Designing a helical minibinder for a bacterial HPr domain

A histidine on a loop marks this site on the target, a bacterial HPr domain-containing protein. In classical HPr proteins, that histidine carries a phosphoryl group. No experimental measurements are used here: all structures and binding effects are computational predictions.

Target sequence: MVEKEIWVENRLGLHARPAAQVAQLAQKFDGDIILEKDGARVNARDLLALLALDCPQGTRLVLRAIGPQAQEAAAAIFSLFARKFGEK

Starting binder, 73 residues: GRSARERAKREFEEAKEIHEQLFKLIEKKLKRLKKKIDSGEGADEAEAEAEKLLRIYEKVQKEYREAEKEYRQ

A model of the two together, with the target as the first chain:
């Protein structure tokens, strides 16, 4: 299992476009990929669940990846957040 | 960097695809929740979840309209 803290750093937060990017990226990897906000855990492949987390700019999340591709999946999703989804 | 027009077009097309996906997903979940509400079993929880889904749909609609507006300008 890989566990990392990540932050929502783009100005608009985890709205529909970034949430879709996260879900699409997560689908490329086997295993469980989970985002957690204040104890609420969601499957990173579930677009509606991601949107329900309500993550404005500055939100702290915990990324958990489990399975044979855990390290690769965590690195990819961490990088996506760090690049702000290609947004300001 | 590409022109602002090309970026707006790409963003609008992505928003359109996302909107269509989300609308279908929300509609399916609302139908399931309606059955729970009609049956009475877990109706309060189902109503709360339905309200959240409608709020998400509204947010996505607003984002779509903003992307469309920018693209058309």
């Amino acid at each position: 299992m890989v566990e990392k803290e990540i932050w929502v750093e783009n100005r608009l937060g985890l709205h529909a476009r970034p949430a879709a990017q996260v879900a699409q990226l997560a689908q490329k990897f086997d295993g469980d990929i989970i985002l957690e906000k204040d104890g609420a855990r969601v499957n990173a492949r579930d677009l509606l669940a991601l949107l329900a987390l309500d993550c404005p700019q500055g939100t702290r999340l915990v990324l958990r990846a489990i399975g044979p591709q855990a390290q690769e999946a965590a690195a990819a999703i961490f990088s996506l957040f760090a690049r702000k989804f290609g947004e300001k | 960097g590409r022109s602002a027009r090309e970026r707006a077009k790409r963003e609008f097309e992505e928003a359109k695809e996302i909107h269509e996906q989300l609308f279908k997903l929300i509609e399916k979940k609302l139908k399931r929740l309606k059955k729970k509400i009609d049956s009475g079993e877990g109706a309060d929880e189902a109503e709360a979840e339905a309200e959240k889904l409608l709020r998400i749909y509204e947010k996505v609609q607003k984002e779509y309209r903003e992307a469309e507006k920018e693209y058309r300008q």

On the target, His15 and Asp46 lie in loops, while Ala16, Arg17, Ala20, Leu47, Leu48, Leu51 and Ala52 lie in helices. The binder faces them with two helices of its own. All mutations are in the binder. Each mutant is made from and compared with the reference, the best design so far, which changes only where stated.

Mutant 1. What do L22A and K29Y do to affinity for the target? Prediction: they lower it. In the binder's first helix, Leu22 rests against the target's Leu47, Leu48 and Leu51, and Lys29 against its Leu48. The mutant has no reliable docked position. Alanine probably covers too little of this leucine patch, though the tyrosine may share the blame.

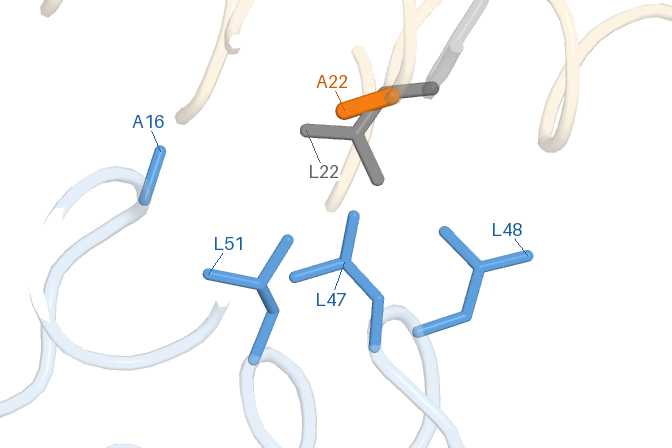
L22A beside target Ala16, Leu47, Leu48 and Leu51, with the old side chain gray, the new one orange and target residues blue. Here and below, any dashes link polar atoms that lie close in one sampled model; the text counts only contacts that most of the models share.

Mutant 2. If we swap in I18L and L25N, does the binder hold on any differently? Prediction: not really. Leu18, in the first helix, meets the target's Ala16, Arg17 and Ala20 just as isoleucine does, so a similar hydrophobic side chain seems to serve. Asn25 gives up leucine's contact with target Leu48 at no evident net cost.

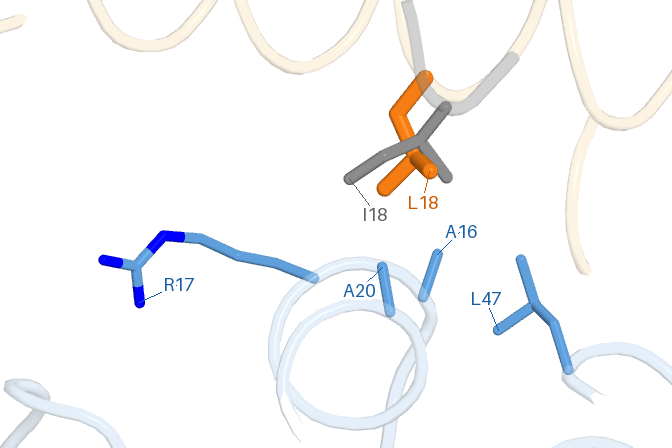
I18L with target Ala16, Arg17, Ala20 and Leu47.

Mutant 3. Does the G1S, K24V mutant bind less or more avidly than the reference? Prediction: more avidly. Neither the binder's first residue nor position 24 in its first helix keeps contact with the target, before or after. Elsewhere, binder Glu63 gains a hydrogen bond to target His15, while binder Lys29 leaves target Leu48. The benefit appears indirect and cannot be assigned to either mutation. This mutant becomes the reference.

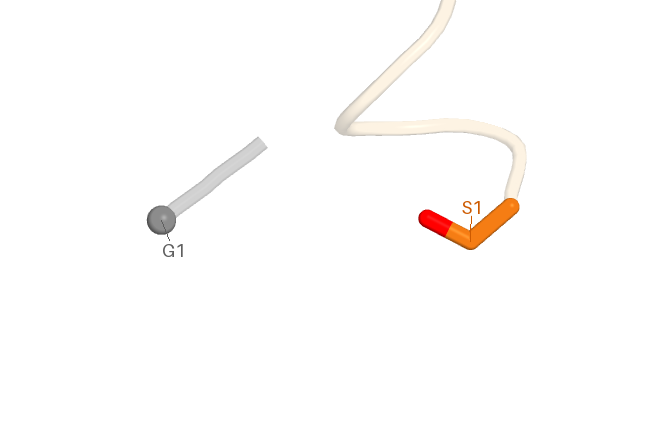
G1S, with the old binder overlaid on the new pose and no target residue near enough to draw.

Mutant 4. Do L22D and L53M improve binding? Prediction: no, they cause a large regression. Binder Leu22 normally covers the target's leucine patch, and Leu53, in the second helix, touches target Leu48. No convincing complex emerges. Burying aspartate's charge among leucines is a likely cost, although the methionine is not tested separately.

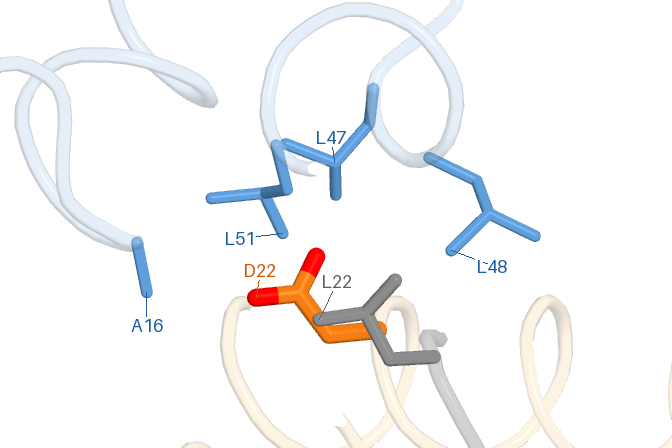
L22D, overlaid on the earlier pose, with target Ala16, Leu47, Leu48 and Leu51.

Mutant 5. Do I56V and E63L hurt binding? Prediction: yes, badly. In the second helix, Ile56 lies against the target's Leu51 and Ala52, and Glu63 hydrogen-bonds to its His15. The mutant's placement is uncertain. Valine shortens a hydrophobic contact and leucine's side chain cannot hydrogen-bond, so both could contribute.

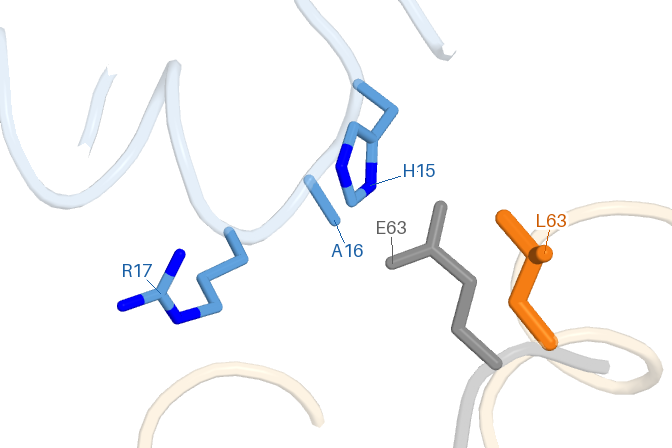
E63L, overlaid on the earlier pose, with target His15, Ala16 and Arg17.

Mutant 6. With L22R and L53I, does the binder hold on as well as before? Prediction: no, far less well. Both original leucines touch target Leu48, and the mutant finds no dependable binding arrangement. Isoleucine is the milder change, so suspicion falls on the long, charged arginine facing the target's leucines.

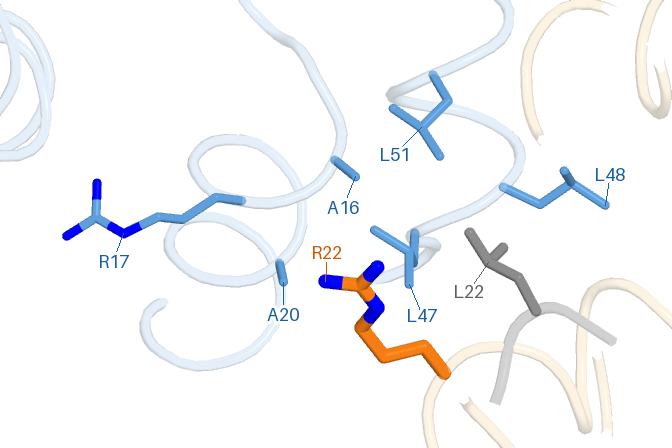
L22R, overlaid on the earlier pose, with target Ala16, Arg17, Ala20, Leu47, Leu48 and Leu51.

Mutant 7. What does I56F do to affinity? Prediction: it lowers it sharply. Binder Ile56 fits against target Leu51 and Ala52, whereas the phenylalanine version cannot be placed with confidence. Both residues are hydrophobic, which suggests that the ring is too bulky or wrongly shaped for this space.

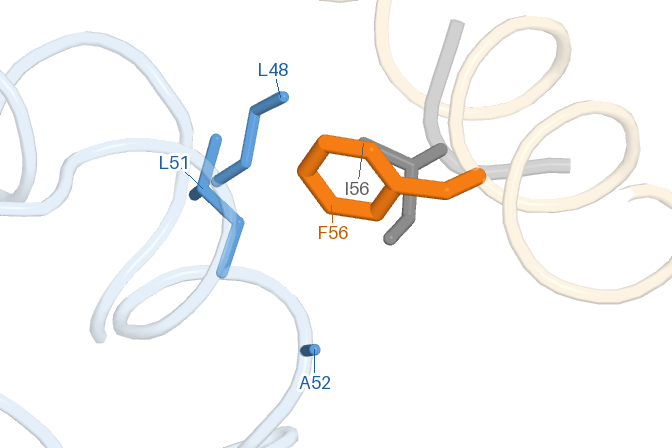
I56F with target Leu48, Leu51 and Ala52.

Mutant 8. If we swap in L22F and L53D, does the binder's hold change? Prediction: yes, it weakens greatly. Two leucines that touch the target's leucine patch are replaced, and no clear docking remains. The ring may crowd the patch, the aspartate may be poorly accommodated near target Leu48, or both.

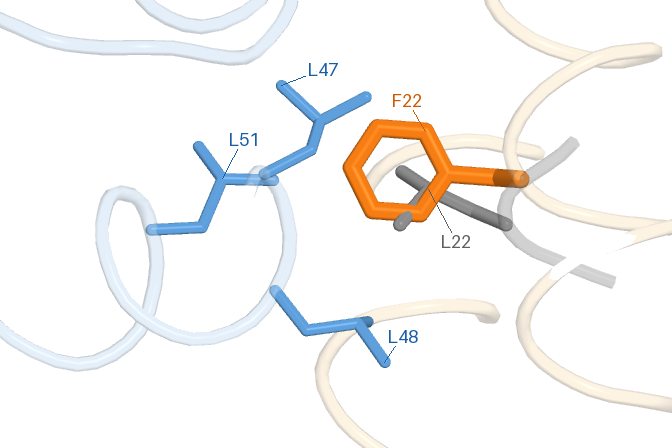
L22F with target Leu47, Leu48 and Leu51.

Mutant 9. Does the K29A mutant bind less or more avidly? Prediction: less avidly. Neither lysine nor alanine at this first-helix position touches the target consistently, yet the distant bond between binder Glu63 and target His15 disappears. The local contacts do not explain the loss.

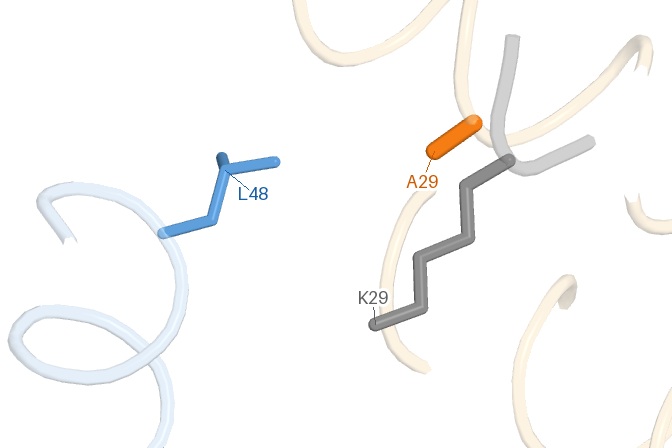
K29A with target Leu48.

Mutant 10. Is L25Q an improvement? Prediction: yes. In the current reference, binder Leu25 has no lasting target contact. Glutamine brushes the target's Asp46 and Leu48, and binder Lys29 settles back against Leu48. A long polar side chain plausibly suits this border between an acidic residue and the leucine patch. The mutant becomes the reference.

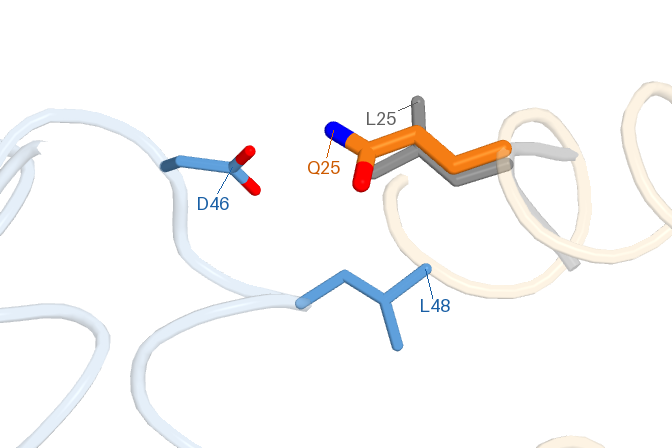
L25Q with target Asp46 and Leu48.

Mutant 11. Does I56V alone hurt binding? Prediction: yes. Binder Ile56 now reaches the target's Leu48, Leu51 and Ala52, but valine, one carbon smaller, reaches only the last two. A salt bridge forms between binder Lys59 and target Asp54, apparently without making up for the thinner packing.

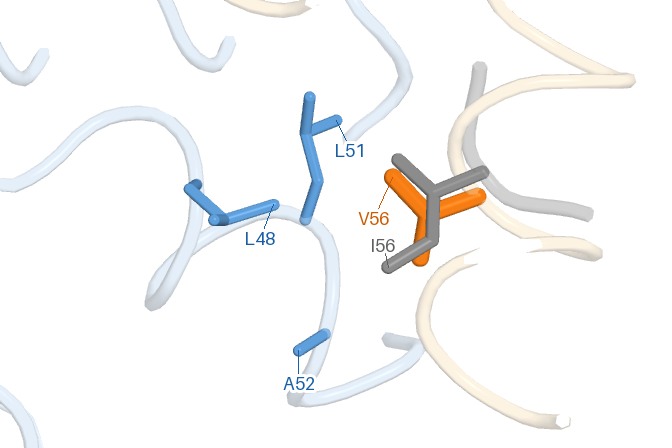
I56V with target Leu48, Leu51 and Ala52.

Mutant 12. Does the K52W mutant hold on as well as the reference? Prediction: no, much less well. The binder's Lys52, in the second helix, lies against the target's Ala52 and hydrogen-bonds to its backbone. With tryptophan there is no trustworthy model of the complex. A rigid ring system probably cannot reproduce the reach of lysine's flexible, amine-tipped chain.

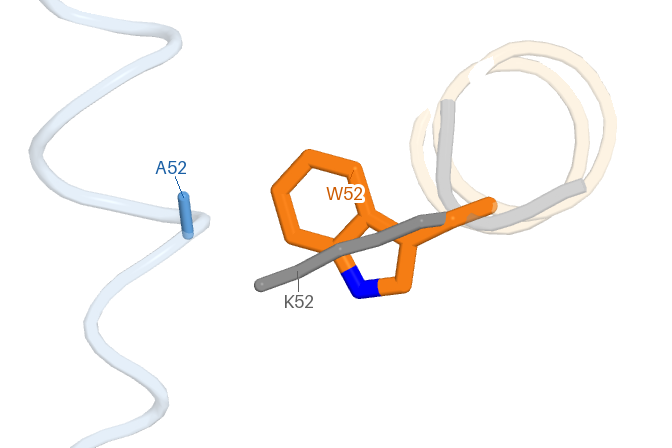
K52W with target Ala52.

Mutant 13. What do L53V and E66R do to affinity? Prediction: they raise it. In the second helix, Val53 only grazes target Leu48, which leucine presses against, and position 66 stays out of contact. Meanwhile, binder Gln25 gains hydrogen bonds to target Asp46 and the Leu48 backbone, and binder Val60 meets target Ala16. The smaller valine may let the binder seat better, but a charge effect from arginine cannot be excluded. This mutant becomes the reference.

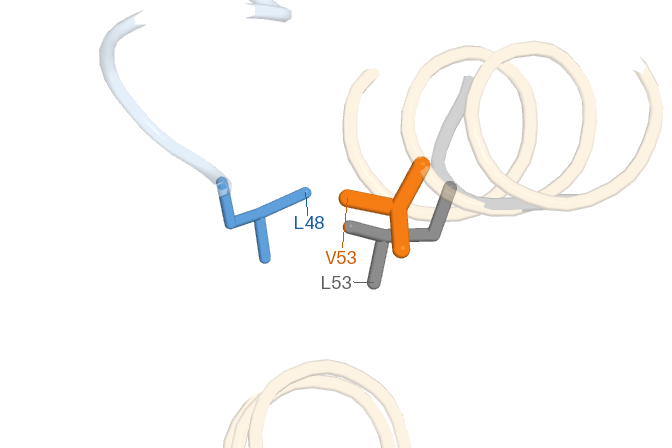
L53V with target Leu48.

Mutant 14. If we swap in K35A and I56V, does the binder hold on differently? Prediction: yes, it loses some hold. Position 35 in the first helix is out of contact either way. Val56 keeps isoleucine's partners, target Leu48, Leu51 and Ala52, but binder Gln25 loses its bond to the Leu48 backbone. Given mutant 11, valine is the likelier cause.

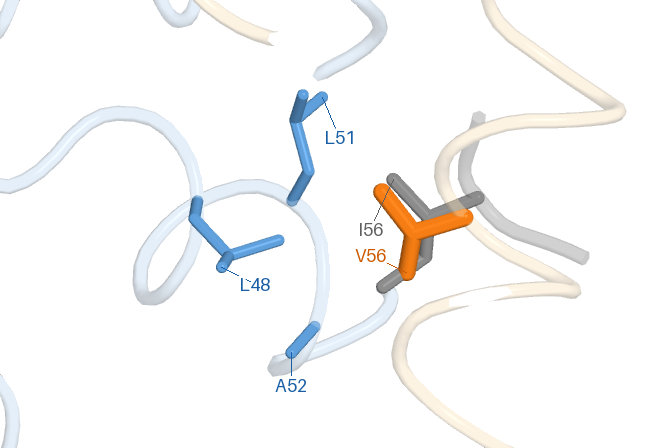
I56V with target Leu48, Leu51 and Ala52.

Mutant 15. Does the Q25L mutant bind less or more avidly? Prediction: less avidly. Binder Gln25 hydrogen-bonds to target Asp46 and the backbone of Leu48, and also leans on Leu48. Leucine touches only target Leu47. Binder Glu14 gains packing against target Arg17, but that seems a poor exchange for the amide's bonds.

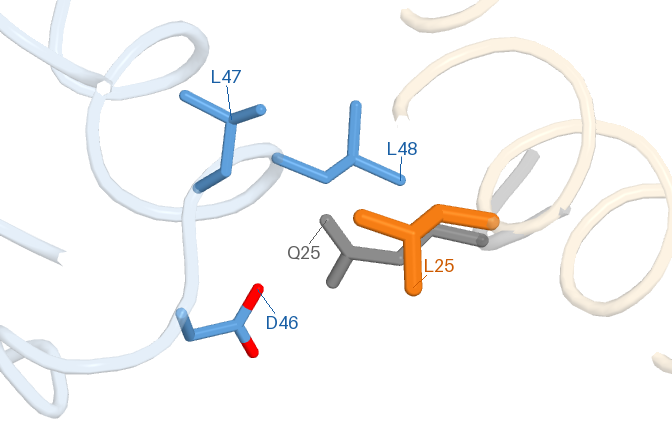
Q25L with target Asp46, Leu47 and Leu48.

Mutant 16. Do E20S and I56V improve binding? Prediction: no, they set it back. Position 20 in the binder's first helix has no regular target contact with either side chain, and Val56 retains isoleucine's partners. However, binder Gln25 loses its bond to target Asp46, and binder Lys52 its bond to the target's Ala52 backbone. Valine may subtly shift the binder, though serine could also contribute.

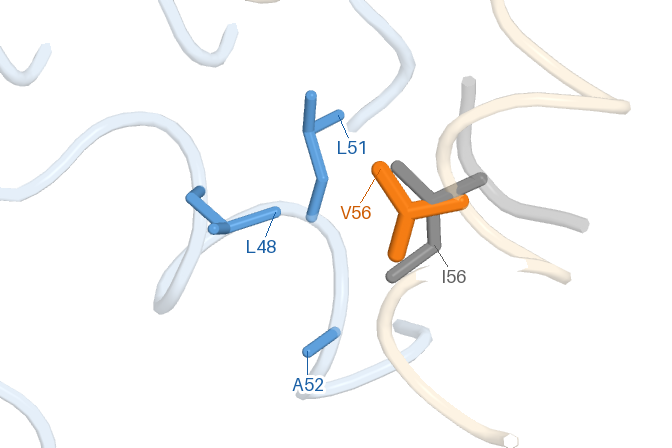
I56V with target Leu48, Leu51 and Ala52.

Mutant 17. Does D44E hurt binding? Prediction: no, binding is essentially unchanged. Neither aspartate nor glutamate at this position in the binder's second helix engages the target. The charge is preserved, and the extra carbon seems not to matter.

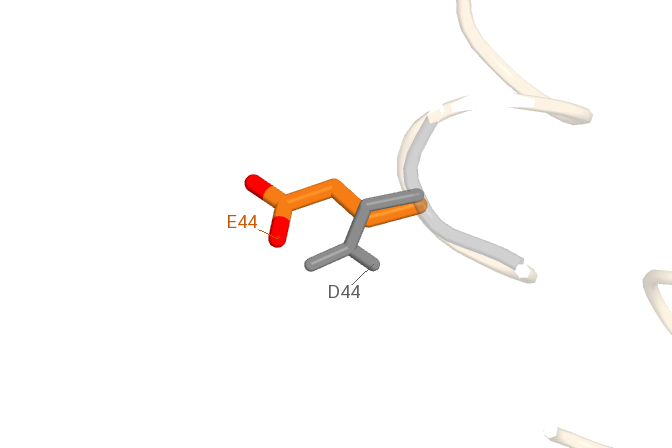
D44E, with no target residue near enough to draw.

Mutant 18. With V60F and E63L, does the binder hold on as well as before? Prediction: no, far less well. Binder Val60 rests on target Ala16, while Glu63 lies against target His15 and hydrogen-bonds to both it and the Ala16 backbone. The mutant has no well-defined bound position. Crowding by phenylalanine and loss of the carboxylate are both plausible causes.

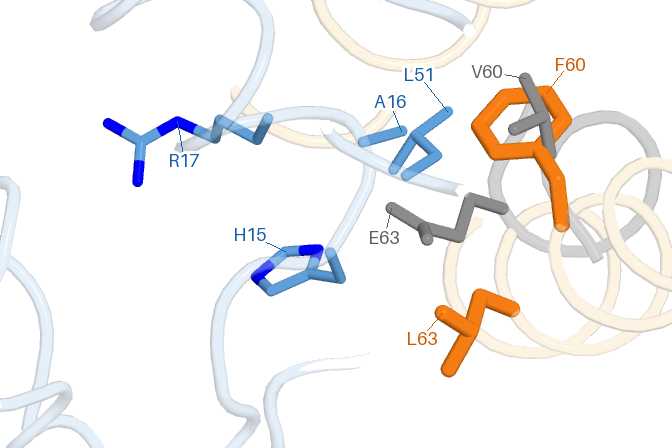
V60F and E63L with target His15, Ala16, Arg17 and Leu51.

Mutant 19. What do V53M and E63D do to affinity? Prediction: they lower it greatly. Asp63 keeps glutamate's contacts with target His15 and Ala16, but Met53 loses valine's light touch on target Leu48. Binder Gln25 also loses both hydrogen bonds and its packing at target Asp46 and Leu48. The shorter acid might pull the binder out of register, or methionine might unsettle it; this pair cannot tell us which.

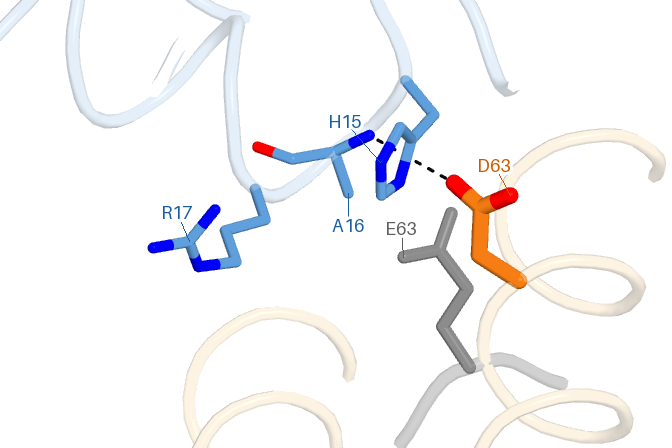
E63D with target His15, Ala16 and Arg17.

The best design overall is mutant 13, carrying G1S, K24V, L25Q, L53V and E66R. It is predicted to bind far better than the starting binder, with a confidently modelled interface.

Final sequence: SRSARERAKREFEEAKEIHEQLFVQIEKKLKRLKKKIDSGEGADEAEAEAEKVLRIYEKVQKEYRRAEKEYRQ

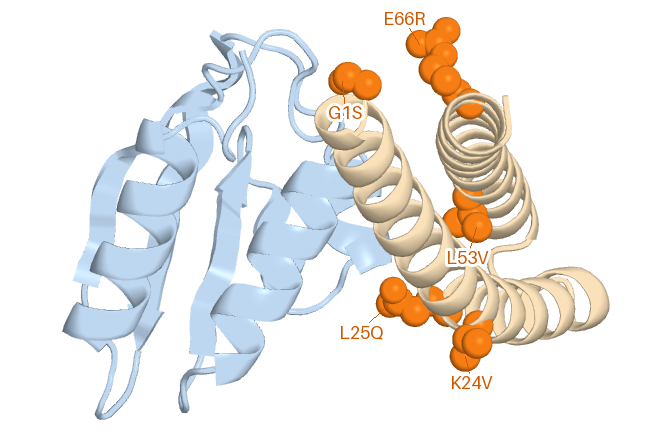
The final complex, with the target pale blue, the binder pale orange and side chains that differ from the start as orange spheres.

The predictions favor a medium-sized aliphatic core over the target's Leu47, Leu48, Leu51 and Ala52, built on binder Leu22 and Ile56. Gln21, Ile26 and Lys29 border it, while Ile18 (apparently replaceable by leucine) and Val60 cover target Ala16. At binder position 53, the best design has a compact valine.

Around this core, they favor polar side chains with enough reach: binder Gln25 for target Asp46 and the Leu48 backbone, Lys52 for the target's Ala52 backbone, and Glu63 for His15 and the Ala16 backbone. Binder Glu14 forms a salt bridge with target Arg17, though its value is untested.

The predictions argue against phenylalanine or valine at binder position 56, tryptophan at 52, leucine at 25 and alanine at 29. They also discourage small, charged or aromatic residues at 22 and replacing Glu63, although that evidence comes only from paired mutations.